Nanobody mutations against a Sphingomonadales CHAP domain-containing protein

The target, a CHAP domain-containing protein from Sphingomonadales, or possibly one domain of it: MATWVAQVLRRCVPAIAAVGLFAQPAAAGHLQCVPYARQVSGIDIHGNARLWWSKAEGRYDRGAQPRAGAVLAFRPTDAMPLGHVAVVKRVVDDRRILLDHANWSGPGRIEHAALAEDVSEDGDWSAVRVWWGPSGQLGTRVNPTFGFIYGDDAGPNTNADGGVEDHTGTLAARETLAQQESGSNG

The starting binder, a nanobody: QVQLQESGGGLVQPGGSLRLSCAASGSIFRIIEMGWYRQTPGNQRELVATIFEQGPPLYADSLKGRFTISRENAENTVYLQMNSLKPEDTAIYYCKYVLEGRSGTLYDYWGQGTQVTVSS

In silico complex, binder last:
Amino acid sequence: MATWVAQVLRRCVPAIAAVGLFAQPAAAGHLQCVPYARQVSGIDIHGNARLWWSKAEGRYDRGAQPRAGAVLAFRPTDAMPLGHVAVVKRVVDDRRILLDHANWSGPGRIEHAALAEDVSEDGDWSAVRVWWGPSGQLGTRVNPTFGFIYGDDAGPNTNADGGVEDHTGTLAARETLAQQESGSNG
Amino acid sequence: QVQLQESGGGLVQPGGSLRLSCAASGSIFRIIEMGWYRQTPGNQRELVATIFEQGPPLYADSLKGRFTISRENAENTVYLQMNSLKPEDTAIYYCKYVLEGRSGTLYDYWGQGTQVTVSS
Repeated sequence: MATWVAQVLRRCVPAIAAVGLFAQPAAAGHLQCVPYARQVSGIDIHGNARLWWSKAEGRYDRGAQPRAGAVLAFRPTDAMPLGHVAVVKRVVDDRRILLDHANWSGPGRIEHAALAEDVSEDGDWSAVRVWWGPSGQLGTRVNPTFGFIYGDDAGPNTNADGGVEDHTGTLAARETLAQQESGSNG
Repeated sequence: QVQLQESGGGLVQPGGSLRLSCAASGSIFRIIEMGWYRQTPGNQRELVATIFEQGPPLYADSLKGRFTISRENAENTVYLQMNSLKPEDTAIYYCKYVLEGRSGTLYDYWGQGTQVTVSS
């Protein structure tokens, strides 16, 4: 159901124009999302983003629920044949997260704290819409996902008790690396 | 250190309007989220509205378009325009900022709260 999409785009840009704009990020620069996600998350997976989910098997825990520092893995589609990967910066609520990622709103462009919304029927993050910078709005495309890949227990905040009080610590270590990469001002 | 200062609360008749503001001061690197919450006695704070650095605003479903969140980046200030106020909107309203430090650590900051009373 694309109710959200239709209302967001009707004010300024017809759906046809929005479709044209969304075609830009599909193929070019896909590998830039992968090295960025690797750097920010510490998850040491290489190759096309669409392969990250399967390559994580046996190496990293995977799940359906967002967690700060996890990588959201997007399924390949005709619009994104190589898939996409993004790092969860913050869980806002049951249906919203903030992402750190590259190559979404334009070739090579790094975005910090970009909103993504779970639009799946069951609230299981299987389908998301993601902020798209050029429109200044949540993007109209519904993007299917594999789920979340969780990092190794190499950081101090991944203790076995699963407490919530360590979220900022883990994020801080990974964000320091991301800030070094994206510290240049526009 | 960062401090938040709310203002704009008070007593208003049903159907009236108020504009809350919350200004942040101190050493600020990046603001990724600004919002308003409200609390009545004996209840948990509930979200009213949040505005993101990169995202559309988020509103609690119960507001039905009566409230509008906005921001002024040059002043590190978030606003809540409250129209068509009802007695059930009576609460203490708190602003909340989520800041990112230079290390990438996220910090939650809360204001002291401002009382809004809607009474005939």

The site lies mainly on target strands that carry positive K89, R90 and R96 alongside nonpolar V92, L98, A113, L115 and W131. The nanobody meets it with its three binding loops, CDR1, CDR2 and CDR3. Numbering is sequential along each chain and follows no antibody scheme. All structures and binding outcomes here are computational predictions for each variant, not measured results.

1. Problem: What is the expected effect of E100R, in CDR3, on binding? Solution: It is expected to diminish binding greatly. Binder E100 forms a salt bridge with target K89, whereas the arginine variant cannot be placed reliably. Turning an attraction into a repulsion between positive charges is the likely cause.

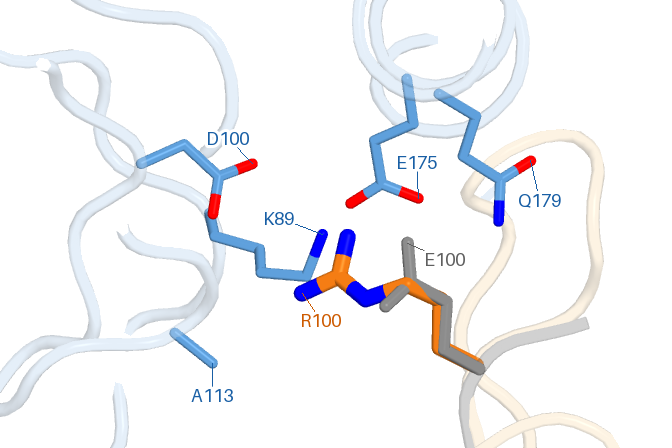
E100R is laid onto the earlier pose near target K89 and D100, with the old side chain gray, the new one orange and target residues blue. These views use one predicted model apiece and draw its polar contacts as dashes; only those that persist from model to model count as bonds in the text.

2. Problem: Weaker or stronger, the binder with L58N in CDR2? Solution: Much weaker, in the prediction. Binder L58 rests against target R96, and with asparagine no dependable complex emerges. Arginine has a hydrocarbon stem below its charged tip, which probably suits leucine better than a polar amide.

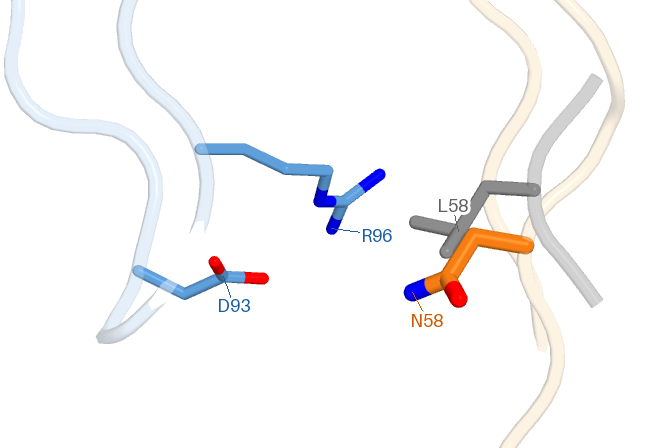
L58N is shown with target D93 and R96.

3. Problem: Would P57D, in CDR2, make this binder worse or better? Solution: Better, as modelled. Neither residue keeps a contact with the target, but the binder shifts. Its R30 gains a hydrogen bond to the backbone of target H112 and its E33 packs against target R90, while its P56 leaves target L115. The benefit seems indirect, perhaps because removing proline lets the loop settle differently. P57D is carried forward.

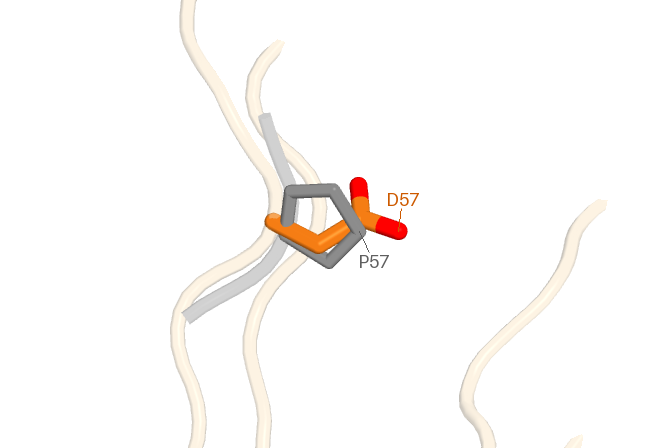
P57D is shown with no target residue near enough to draw.

4. Problem: What should we expect of Q54H, in CDR2? Solution: Essentially no effect on predicted binding, so it is not kept. Like glutamine, histidine lies against target W131 and makes a backbone hydrogen bond with target L115. Binder positions 54 and 30 both lose their hydrogen bonds to the backbone of target H112, and binder P56 leaves target W131, which suggests that these contacts are dispensable here.

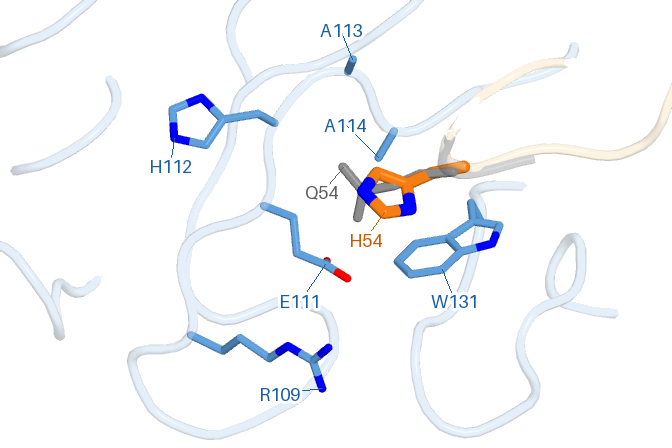
Q54H is shown with target H112, A114 and W131.

5. Problem: Weaker or stronger, the binder with L106D in CDR3? Solution: Far weaker, by prediction. Leucine lies against target K89 and R90, and aspartate trades that packing for a salt bridge to K89. Binder E33 and P56 also lose their packing against target R90 and W131, respectively. Covering the stems of these positive residues apparently matters more at this position than pairing charges.

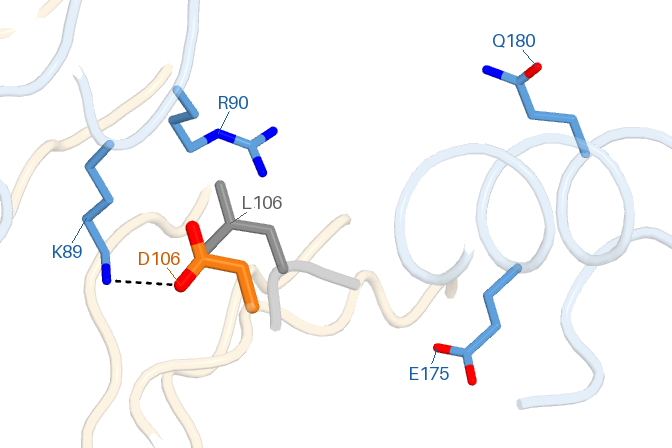
L106D is shown with target K89 and R90.

6. Problem: Would G55P in CDR2, with Y107H in CDR3, make binding worse or better? Solution: Much worse, as computed. Binder G55 only grazes target L115 and W131, while proline gains a backbone hydrogen bond to W131. Binder position 107, previously without a steady partner, now brushes target E165. However, binder Q54 loses its backbone bond with target L115, binder R30 loses its bond to target H112, and binder I32 moves from target A113 to K89. Proline may distort CDR2, though this trial cannot separate the mutations.

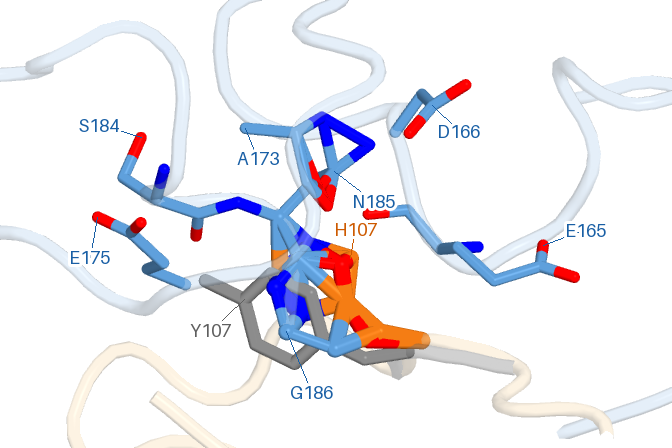
Y107H is shown with target E165 and D166.

7. Problem: What is the expected effect of G55I alone? Solution: It is expected to diminish binding sharply. Glycine's light touch on target L115 and W131 gives way to a complex too uncertain to interpret. The loop may need glycine's small size, or the backbone angles that it allows.

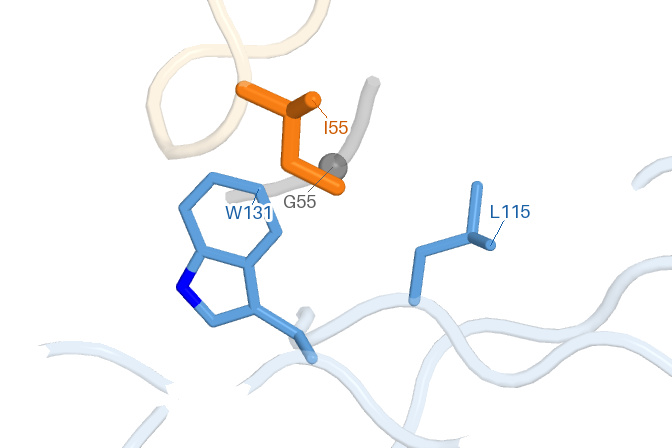
G55I is laid onto the earlier pose beside target L115 and W131.

8. Problem: Weaker or stronger, the binder with F52M in CDR2? Solution: Weaker, the model predicts. Phenylalanine covers target V92, L98 and L115, while methionine reaches only L115. Binder E33 also loses its salt bridge and packing with target R90, and binder E100 approaches the like-charged target D100. A broad, rigid ring seems to fill this nonpolar patch better than a flexible chain.

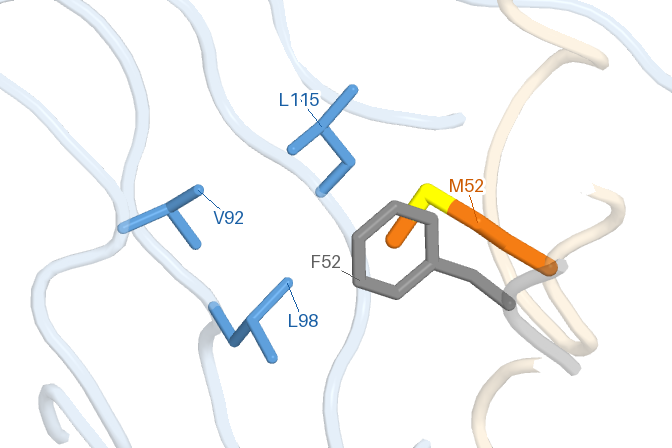
F52M is shown with target V92, L98 and L115.

9. Problem: Would L106V make this binder worse or better? Solution: Neither, as modelled, so leucine stays. Valine gives up target R90 but still packs against target K89. Set beside L106D, this suggests that nonpolar character matters more here than leucine's full reach.

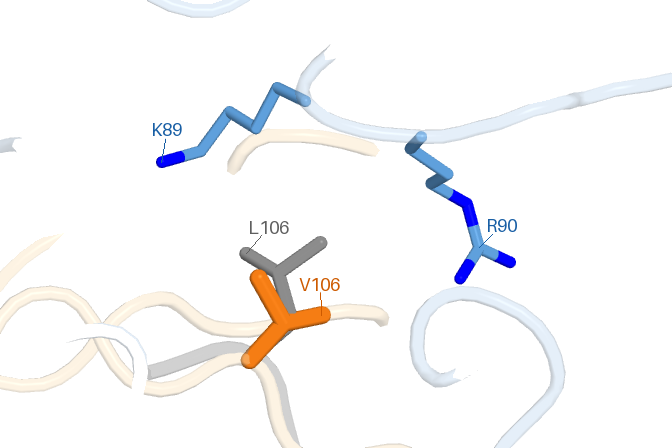
L106V is shown with target K89 and R90.

10. Problem: How are L106F and Y109D, both in CDR3, expected to affect binding? Solution: They are expected to diminish it greatly. Binder position 106 keeps target K89 but exchanges R90 for A113, and binder position 109 has no lasting contact before or after. The ring may be too bulky, or the aspartate may unsettle the loop, but the contacts do not decide it.

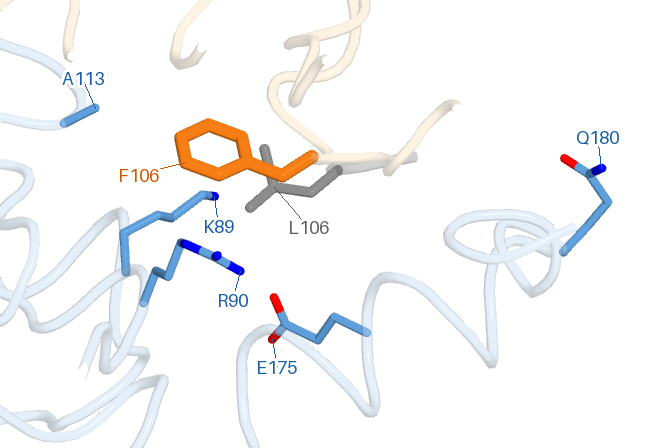
L106F is shown with target K89, R90 and A113.

11. Problem: Weaker or stronger, the binder with L58F in CDR2 and T105I in CDR3? Solution: Weaker, by prediction. Phenylalanine meets target R96 as leucine does, and binder position 105 still has no steady partner. Elsewhere, binder R30 loses its bond to target H112 and binder E33 its packing against target R90. A poorer overall fit is plausible, but neither mutation can be singled out.

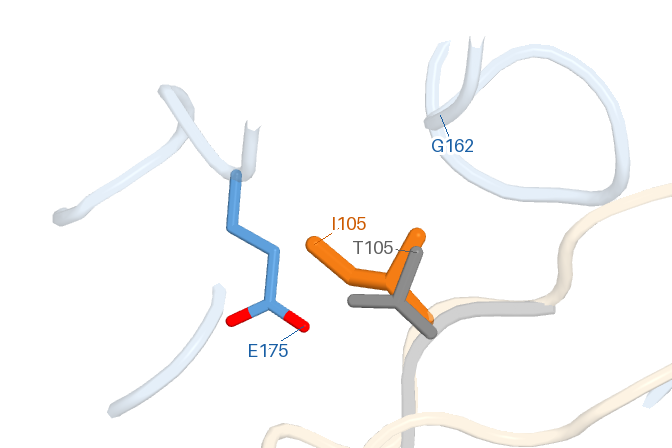
T105I is shown with target G162 and E175.

12. Problem: Would T105V alone make binding worse or better? Solution: Neither, as computed, so threonine stays. Threonine holds no steady contact, and the similarly sized valine only skims target T168 and G169. The hydroxyl group appears to matter little at this edge of the interface.

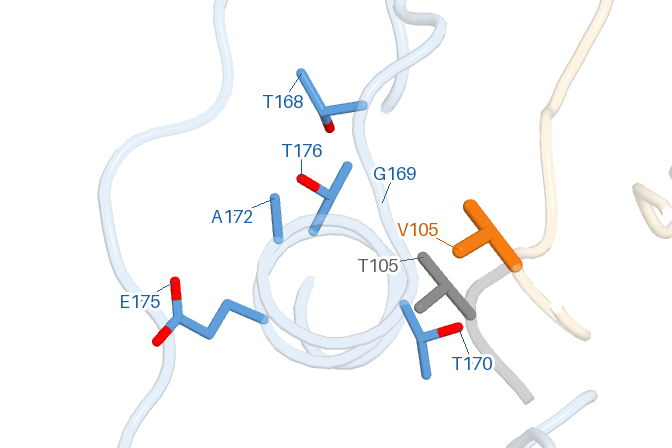
T105V is shown with target T168 and G169.

13. Problem: What should we expect of E100M with D108N, both in CDR3? Solution: A large fall in predicted binding. Methionine lies against target H112, giving up glutamate's packing and salt bridge with target K89. Binder position 108 trades a faint touch on target R90 for a hydrogen bond to target D161. The lost salt bridge is a likely cause, in line with E100R, although D108N may contribute.

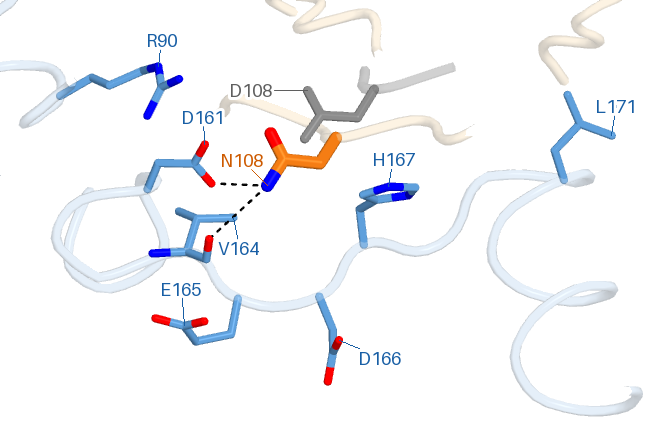
D108N is shown with target R90 and D161.

14. Problem: Weaker or stronger, the binder with E100D and G104T, both in CDR3? Solution: Stronger, the model predicts. Aspartate is shorter than glutamate but keeps the packing and salt bridge with target K89. Binder position 104 goes from grazing target K89 to grazing target T168, L171 and A172, and binder P56 regains target L115. The gain cannot be assigned to either mutation, and both join P57D in the best design so far.

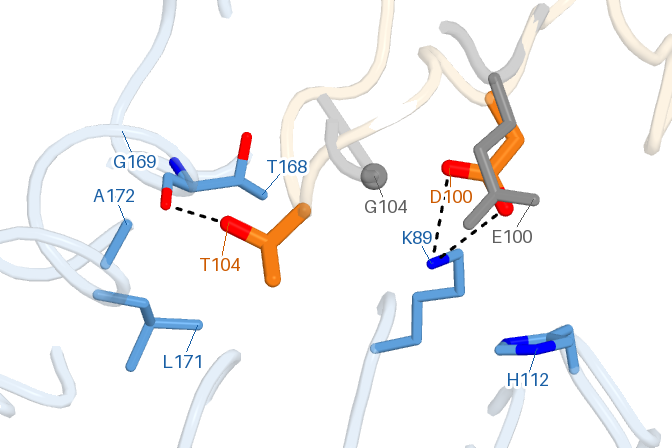
G104T and E100D are shown with target K89, T168, L171 and A172.

15. Problem: Would L58E with L106N make this binder worse or better? Solution: Worse, as modelled. Glutamate might seem a natural partner for target R96, which binder L58 rests against. Instead, the binder takes a different pose, where its E58 forms a salt bridge with target R50, a hydrogen bond to target N48 and packing with target L51. Binder position 106 loses target K89 and R90. Both leucines probably help hold the earlier pose, as their single polar replacements also suggest.

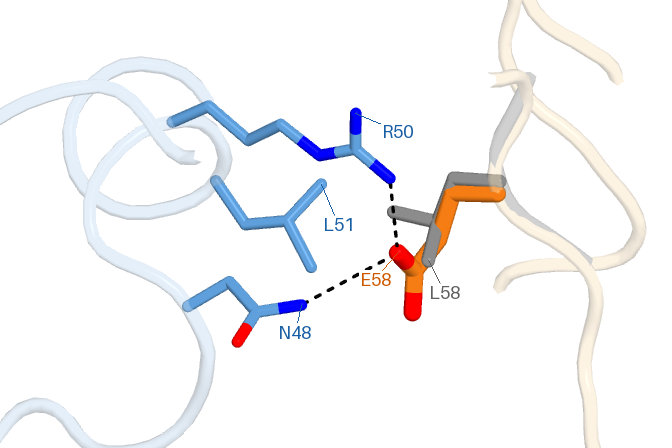
L58E is shown with target N48, R50 and L51.

16. Problem: What is the expected effect of F52G? Solution: It is expected to diminish binding severely. With no ring to cover target V92, L98 and L115, the model finds no reliable placement. Glycine offers this patch no side chain at all, which may explain a steeper fall than with methionine.

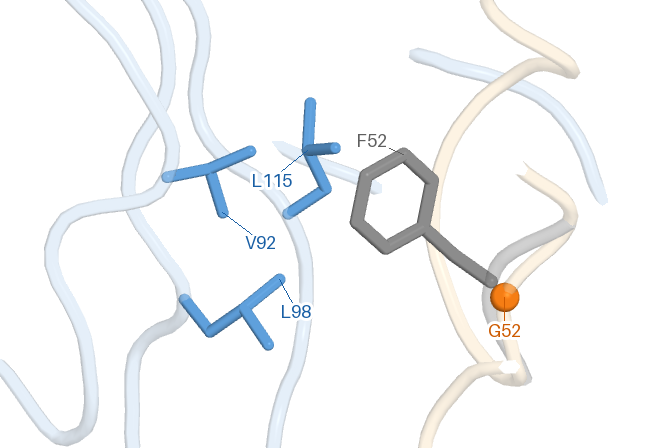
F52G is laid onto the earlier pose beside target V92, L98 and L115.

17. Problem: Weaker or stronger, the binder with E53D and G55N, both in CDR2? Solution: Far weaker, by prediction. Binder E53 only brushes target H112, as binder G55 does target L115 and W131, yet the variant has no trustworthy pose. This again fits a loop shape that needs glycine, though E53D may share responsibility.

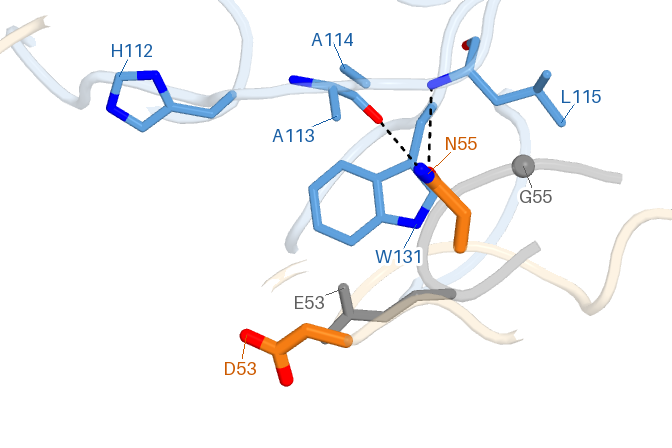
G55N and E53D are shown with target H112, L115 and W131.

18. Problem: Would G101S, in CDR3, make binding worse or better than in the best design so far? Solution: Better, as computed, and the mutation is kept. The pose shifts, but neither glycine nor serine steadily touches the target, so direct contacts do not explain the gain. Serine may restrict the loop to a more useful shape.

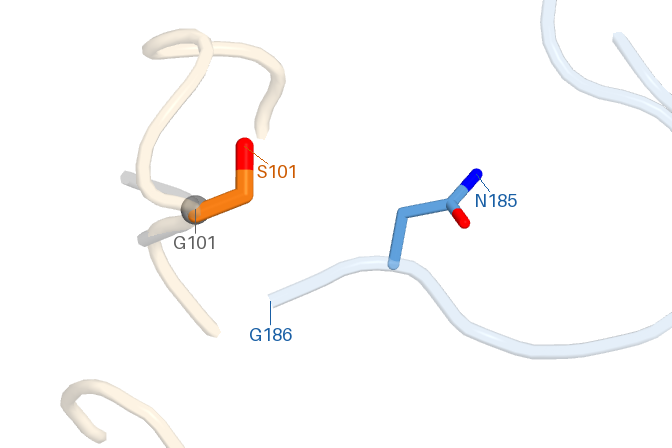
G101S is shown with target N185 and G186.

The best design overall carries P57D, E100D, G101S and G104T: QVQLQESGGGLVQPGGSLRLSCAASGSIFRIIEMGWYRQTPGNQRELVATIFEQGPDLYADSLKGRFTISRENAENTVYLQMNSLKPEDTAIYYCKYVLDSRSTTLYDYWGQGTQVTVSS

It is predicted to bind far better than the starting nanobody, and its interface is modelled with confidence. Binder residues 106 to 109 now run along a target loop, with backbone hydrogen bonds from binder L106 to target A160 and from binder D108 to target A160 and G162. Binder D108 also forms a hydrogen bond with target N159.

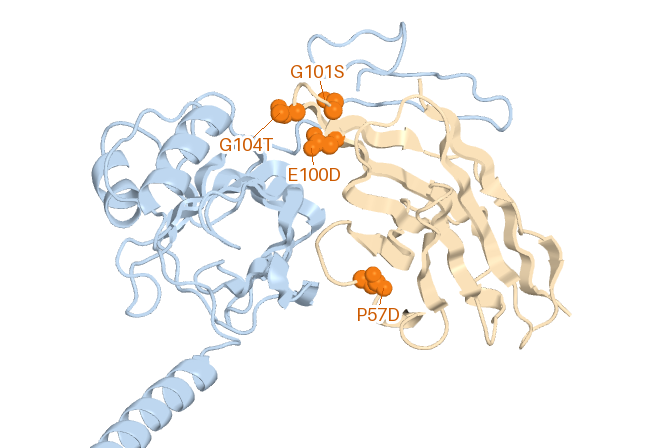
The final complex shows the target in pale blue, the binder in pale orange and the side chains that differ from the start as orange spheres.

What, then, does this target want? The predictions favor a broad nonpolar ring at binder position 52, over target V92, L98 and L115, and an acidic side chain at binder position 100, facing target K89. Binder E33 supplies another salt bridge, to target R90, though no trial mutates it. Positive target residues also offer packing surfaces, suiting leucine at binder position 58 against target R96, and leucine or valine at binder position 106 against target K89.

Within the binder's loops, the predictions favor keeping G55, along with D57, S101 and the pair D100 and T104, even though positions 57, 101 and 104 make little or no direct contact. They argue against a positive charge at binder position 100, removing the ring at 52, or polar side chains at 58 and 106, even where these offer a new salt bridge.